Researcher: The target is large ribosomal subunit protein uL10.

Target sequence: MSVNAANQSGTRAGARKQESVARLTDKLTRATSAVVTDYRGLTVHQLEELRTQLRRQGVDYVVVKNTLARRAADAAGMPQFSDVLIGPVGLALGYEDLATPAKVLSDYFRVNRRLPSVAGLVEGTVLDADGVKMLAELPSREALLSQLAGTLLSPLTQLAGTLDSITSTFASTLEAYRDKLAAAA

Starting minibinder: SDEERKRKMKEFLYLRVAMEIMEDLLKGMAGSESPDHIELAARTSALKARYEARKEEVKRQLQ

Modeller: All structures and binding outcomes here are computational estimates, and none has been measured.

Researcher: What does K59R, in the binder's second helix, do?

Modeller: It is predicted to boost binding and becomes the running best. The starting design has no reliable placement on the target, whereas this one docks with Arg59 against target Thr125. Arginine's broad, flat end may help it settle there, but there are no dependable lysine contacts to compare.

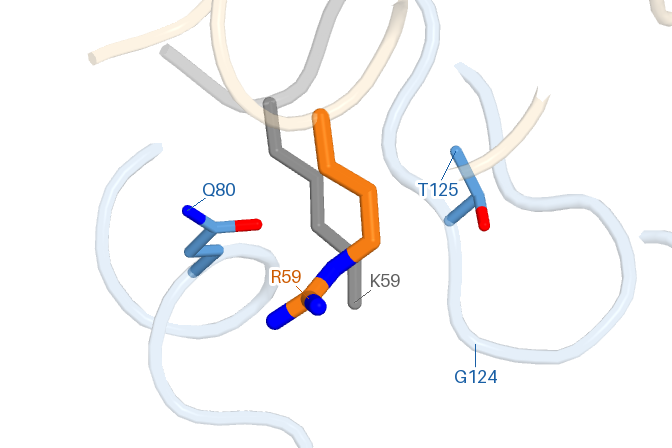
K59R near target Gln80, Gly124 and Thr125, with the old side chain gray, the new one orange and target residues blue. These views use one predicted model apiece and draw its polar contacts as dashes; the text goes by what most predictions agree on, which may be fewer bonds.

Researcher: How does M29L, in the first helix, compare?

Modeller: It is predicted to be neutral, so Met29 stays. The methionine has no consistent partner, and leucine only grazes target Thr173. The binder also shifts, taking its Phe12 off target Leu127.

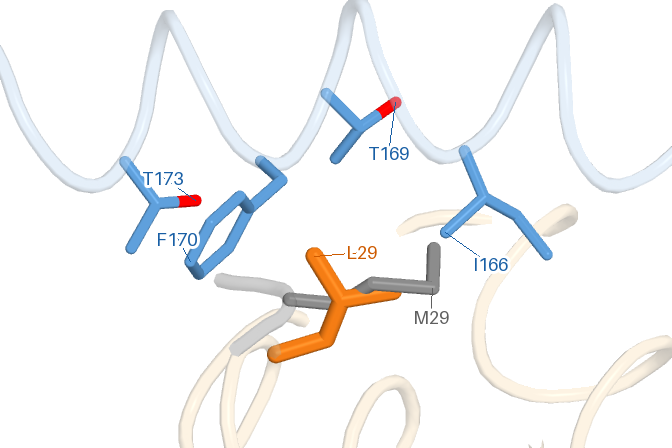
M29L near target Ile166, Thr169, Phe170 and Thr173, with the old binder overlaid on the new pose.

Researcher: And H37D, in the second helix?

Modeller: Predicted affinity is higher, and the change joins K59R in the running best. Neither histidine nor aspartate steadily touches the target, so the effect seems indirect. The binder repositions: its Val17 meets target Leu138, and its Glu20 lies against target Asp97 despite their shared negative charge. Meanwhile, binder Phe12 leaves target Leu127, Arg59 stops packing against Thr125, and Tyr51 loses its hydrogen bond to Glu123.

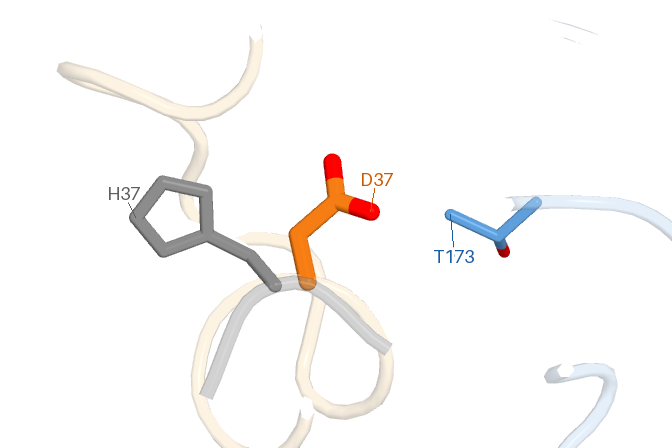
H37D near target Thr173, with the old binder overlaid on the new pose.

Researcher: What about L13F in the first helix together with K55F in the second?

Modeller: The pair is inferior by the score and is dropped. Binder Leu13 nestles among target Val122, Leu127, Met134 and Leu135; the larger phenylalanine trades Val122 for Leu138. Binder Lys55 forms a salt bridge with target Glu123, which phenylalanine can only lean against. Binder Arg16 gains packing with Glu123, but Val17 leaves target Leu138, and Glu20 loses its packing with target Asp97 and its hydrogen bond to the Leu98 backbone. Either added bulk or lost charge could be responsible.

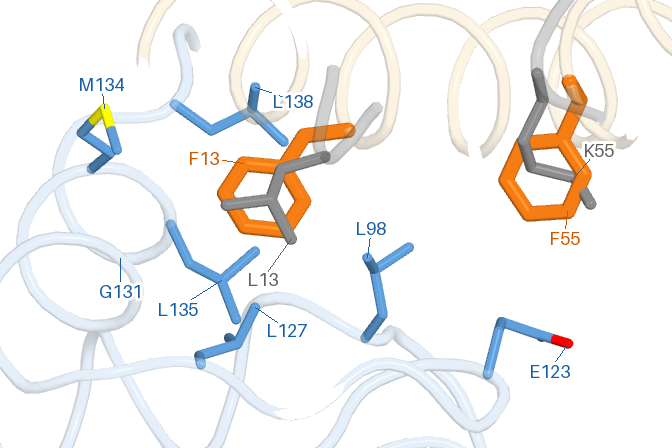
L13F and K55F with target Leu98, Glu123, Leu127, Met134, Leu135 and Leu138.

Researcher: What happens with Y14F, in the first helix?

Modeller: It is predicted to diminish binding, so Tyr14 stays. Both rings rest on target Leu144, but only tyrosine has the hydroxyl that hydrogen-bonds to target Gln147. Losing that bond is the likely cost.

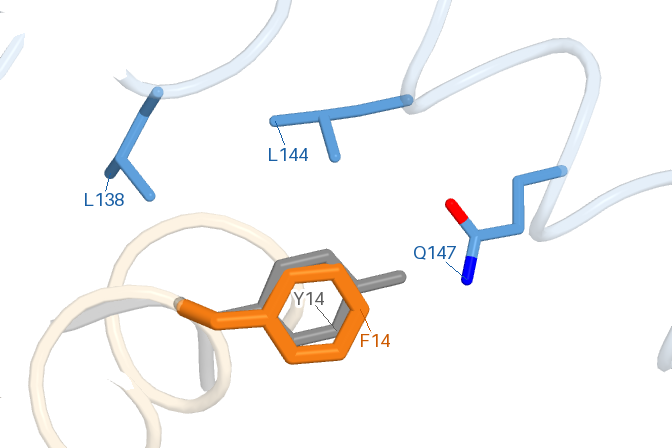
Y14F beside target Leu138, Leu144 and Gln147.

Researcher: How do R16A in the first helix and L47K in the second fare together?

Modeller: They are predicted to be beneficial, and both enter the running best. Binder Arg16 lies against target Leu98 and forms a salt bridge with Glu123; alanine just brushes those residues and Val122. Binder Leu47 touches target Thr151 and Leu152. Lysine, with its long carbon chain and polar tip, keeps the Leu152 contact and hydrogen-bonds to Thr151. A potentially repulsive approach between binder Glu56 and target Glu123 also disappears. Neither change can be credited alone.

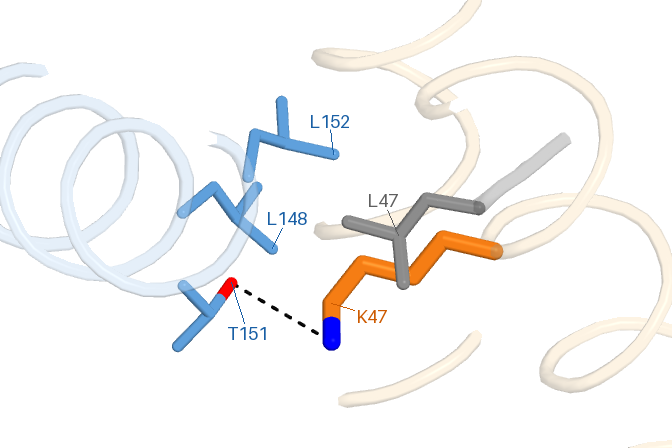
L47K beside target Leu148, Thr151 and Leu152.

Researcher: What about E23R with G28A, both in the first helix?

Modeller: Predicted affinity is far lower, and the pair is discarded. Neither Glu23 nor Gly28 has a steady target partner in the running best, yet the variant no longer docks reliably. Direct contacts do not explain this.

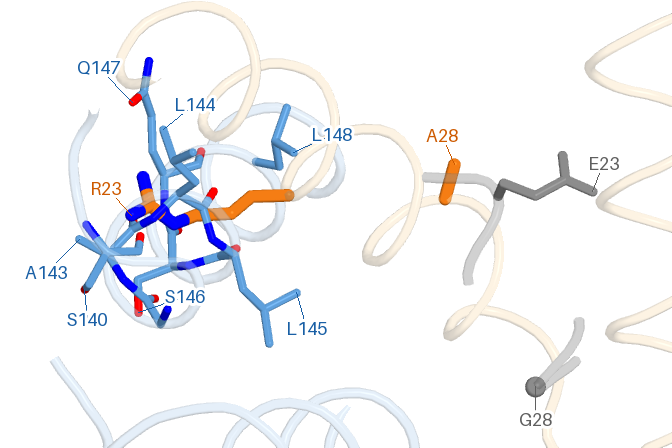
E23R and G28A overlaid on the earlier pose, near target Ser140, Glu142, Leu144, Leu145 and Leu148.

Researcher: And E23R alone?

Modeller: It is predicted to be strongly deleterious, so Glu23 stays. This change suffices to leave the placement uncertain, although the glutamate makes no lasting target contact. Its binder neighbours Glu20 and Asp24 form salt bridges with target Arg141, so a positive charge here might disturb that attraction.

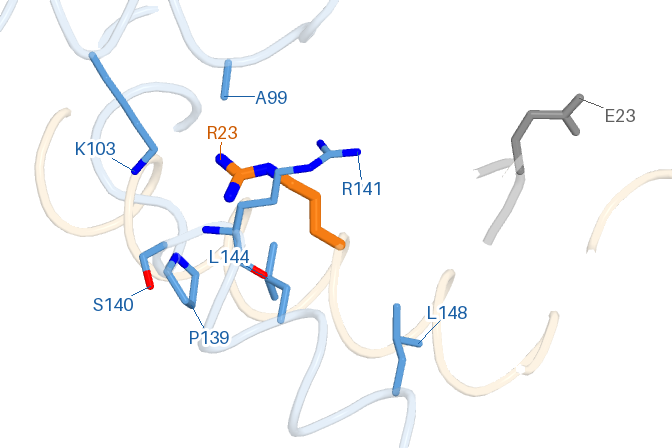
E23R overlaid on the earlier pose, near target Lys103, Ser140, Arg141 and Leu144.

Researcher: What if E23R comes with R54M, in the second helix?

Modeller: That design is far inferior by the score and is set aside. Binder position 23 has no steady partner before or after. Met54, unlike the arginine it replaces, reaches target Thr169 in a shifted pose. However, binder Arg43 loses its hydrogen bond to the target Leu152 backbone, and Lys47 lets go of Thr151 and Leu152. E23R is the likely cause, given its effect alone.

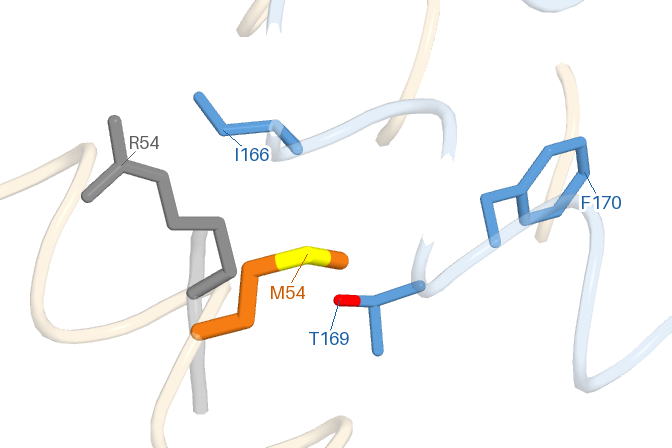
R54M near target Ile166, Thr169 and Phe170, with the old binder overlaid on the new pose.

Researcher: What does G28A do by itself?

Modeller: Predicted affinity is about the same, and Gly28 stays. Alanine's methyl group meets target Tyr177, where glycine has no regular contact, and binder Tyr14 picks up target Leu138. The added packing brings no clear benefit, but the result points again to E23R as the trouble in their pairing.

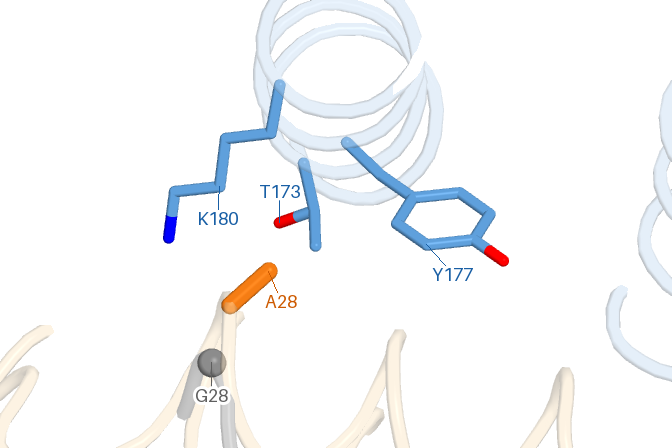
G28A beside target Thr173, Tyr177 and Lys180.

Researcher: How about R59K, restoring the starting residue?

Modeller: It is level by the score, so the running best keeps Arg59. Arginine now forms a salt bridge with target Glu123 and hydrogen-bonds to its backbone and to Thr125. Lysine retains only the backbone bond, and binder Glu56 comes close to Glu123 again. Arginine's early advantage apparently depends on context, perhaps mattering less once the other changes are present.

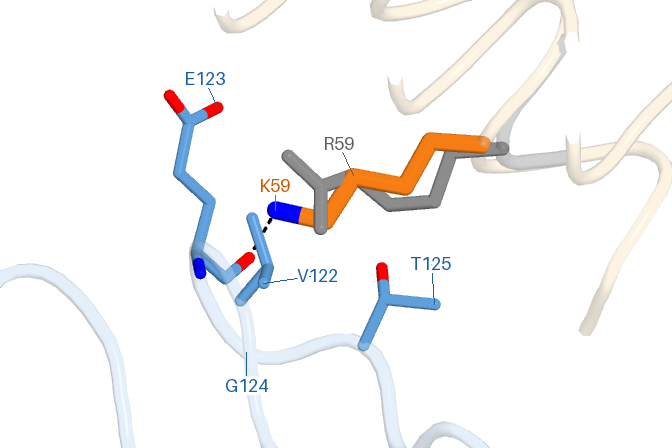
R59K beside target Val122, Glu123, Gly124 and Thr125.

Researcher: What comes of L13P with V17E, in the first helix?

Modeller: They are predicted to diminish binding sharply, and neither is kept. Binder Leu13 sits against target Val122, Leu127, Met134 and Leu135, and Val17 against target Leu98, Leu138 and Leu144. The variant has no dependable docking position. Proline tends to break helices, and glutamate is costly to bury among leucines, so either could undo this hydrophobic face.

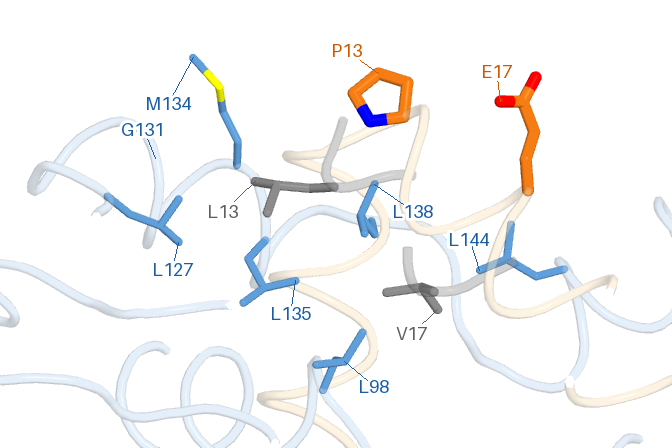
L13P and V17E overlaid on the earlier pose, with target Leu98, Leu127, Met134, Leu135, Leu138 and Leu144.

Researcher: And T44L, in the second helix?

Modeller: The change is predicted to be neutral and is not carried forward. Threonine and leucine both rest against target Leu152, and binder Met22 gains contact with target Leu148. Threonine seems to supply enough nonpolar surface already.

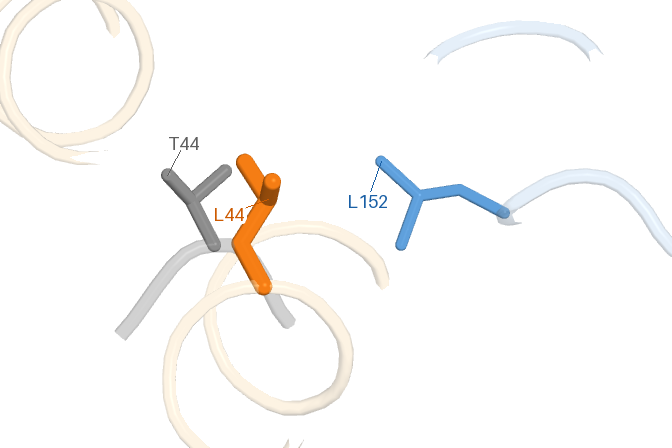
T44L beside target Leu152.

Researcher: How does K6Q, early in the first helix, fare?

Modeller: Predicted affinity hardly moves, so Lys6 stays. Both side chains lie along target Met134, suggesting that this contact needs no positive charge. Elsewhere, binder Asp24 approaches the similarly charged target Asp97, and binder Arg43 loses its bond to the target Leu152 backbone.

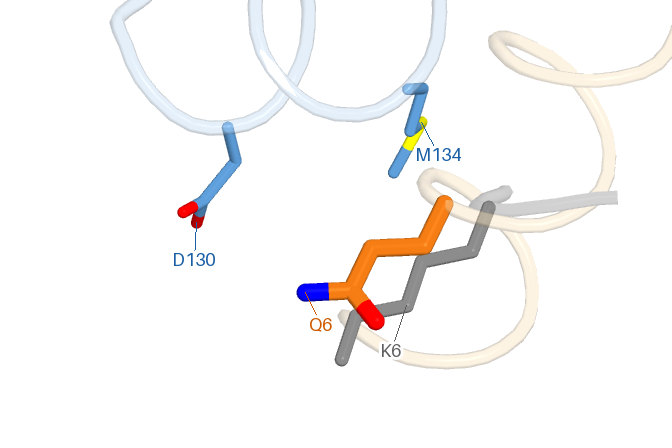
K6Q beside target Asp130 and Met134.

Researcher: What about K6L with A16Y, in that same helix?

Modeller: Together they are predicted to be highly deleterious, and both are dropped. In the running best, Lys6 touches target Met134, while Ala16 skims target Leu98, Val122 and Glu123. The variant cannot be placed with confidence. A rigid tyrosine ring may crowd a spot that accepts small alanine or flexible arginine, but this trial cannot separate that from the effect of Leu6.

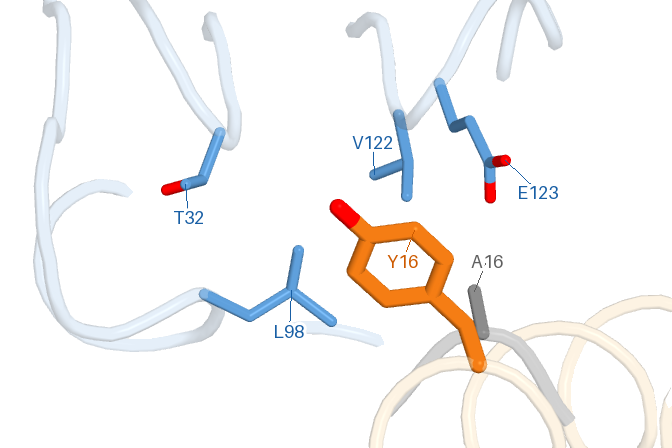
A16Y with target Thr32, Leu98, Val122 and Glu123.

Researcher: What does F12S, also in the first helix, do?

Modeller: Predicted affinity is much lower, so Phe12 stays. Its ring covers Val122 and Thr125 on the target's strands, and with serine no reliable pose emerges. A small polar side chain probably cannot replace that broad hydrophobic contact.

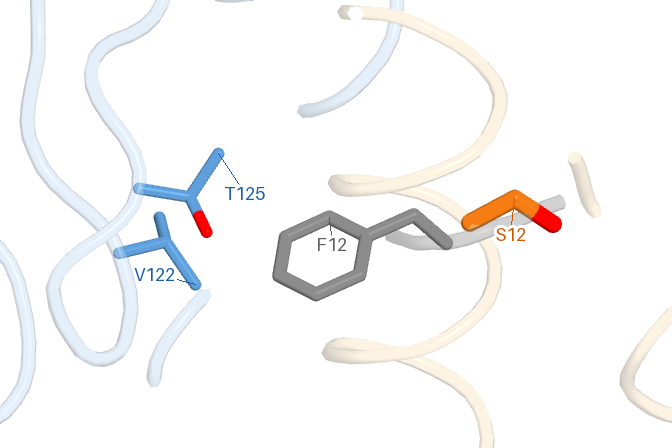
F12S overlaid on the earlier pose, beside target Val122 and Thr125.

Researcher: And E20Q, further along that helix?

Modeller: It is comparable by the score, and Glu20 stays. Both residues press against target Asp97 and Leu98 and hydrogen-bond to the Leu98 backbone. Glutamine gives up the salt bridge with target Arg141, but removes this position's like-charge pairing with Asp97 and adds a bond to the target Glu96 backbone. Binder Asp24 also moves near Asp97. These gains and losses plausibly cancel.

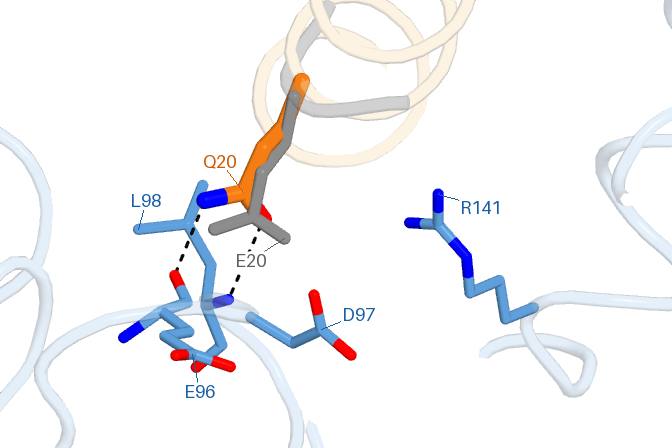
E20Q beside target Glu96, Asp97, Leu98 and Arg141.

Researcher: What happens with D36M, in the second helix?

Modeller: It is predicted to leave binding essentially unchanged, so Asp36 stays. Aspartate has no consistent partner, and methionine only skims target Ile166 and Thr169, probably too lightly to matter.

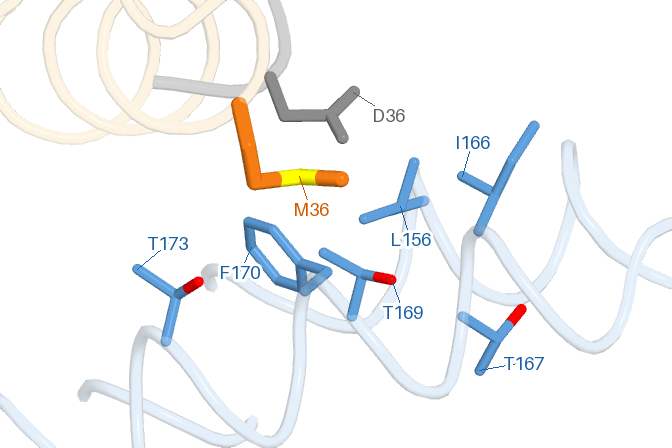
D36M near target Leu156, Ile166, Thr169, Phe170 and Thr173.

Researcher: Which design is best overall?

Modeller: The one carrying R16A, H37D, L47K and K59R. It is far superior to the start by the score, and its interface is predicted with confidence.

Its sequence is: SDEERKRKMKEFLYLAVAMEIMEDLLKGMAGSESPDDIELAARTSAKKARYEARKEEVRRQLQ

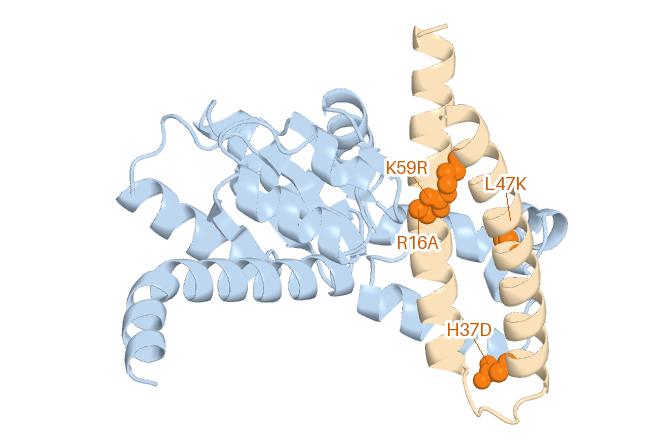
The whole final complex, with the target pale blue, the binder pale orange and side chains that differ from the start as orange spheres.

Researcher: What does this target want from a binder?

Modeller: The predictions favor a hydrophobic face on an intact first helix. Binder Met9, Phe12, Leu13 and Val17 cover the patch around target Val122, Leu127, Met134 and Leu138, while Ala18, Ile21 and Leu25 continue onto target Leu144, Leu145 and Leu148. A large hydrophobic ring suits position 12, and aliphatic side chains suit 13 and 17, though those two are only altered in paired changes. Tyrosine is preferred to phenylalanine at 14, even though its bond to target Gln147 is absent from the final model.

Polar contacts border that face. Binder Arg5 pairs with target Asp128, Glu20 and Asp24 with target Arg141, and Lys55 and Arg59 with target Glu123. On the second helix, Leu40, Arg43, Thr44 and Lys47 gather around target Leu152. The predictions also favor Ala16 and Lys47 as a pair, and acidic residues at 23 and 37 despite their lack of steady contacts. They tolerate glutamine at 6 or 20, leucine at 44 and, in this design, lysine at 59.

They argue against arginine at 23 and serine at 12. From paired changes alone, they also caution against proline or phenylalanine at 13, glutamate at 17, phenylalanine at 55, and tyrosine at 16 with leucine at 6. Nonpolar replacements at the peripheral positions 28, 29 and 36 bring no predicted gain.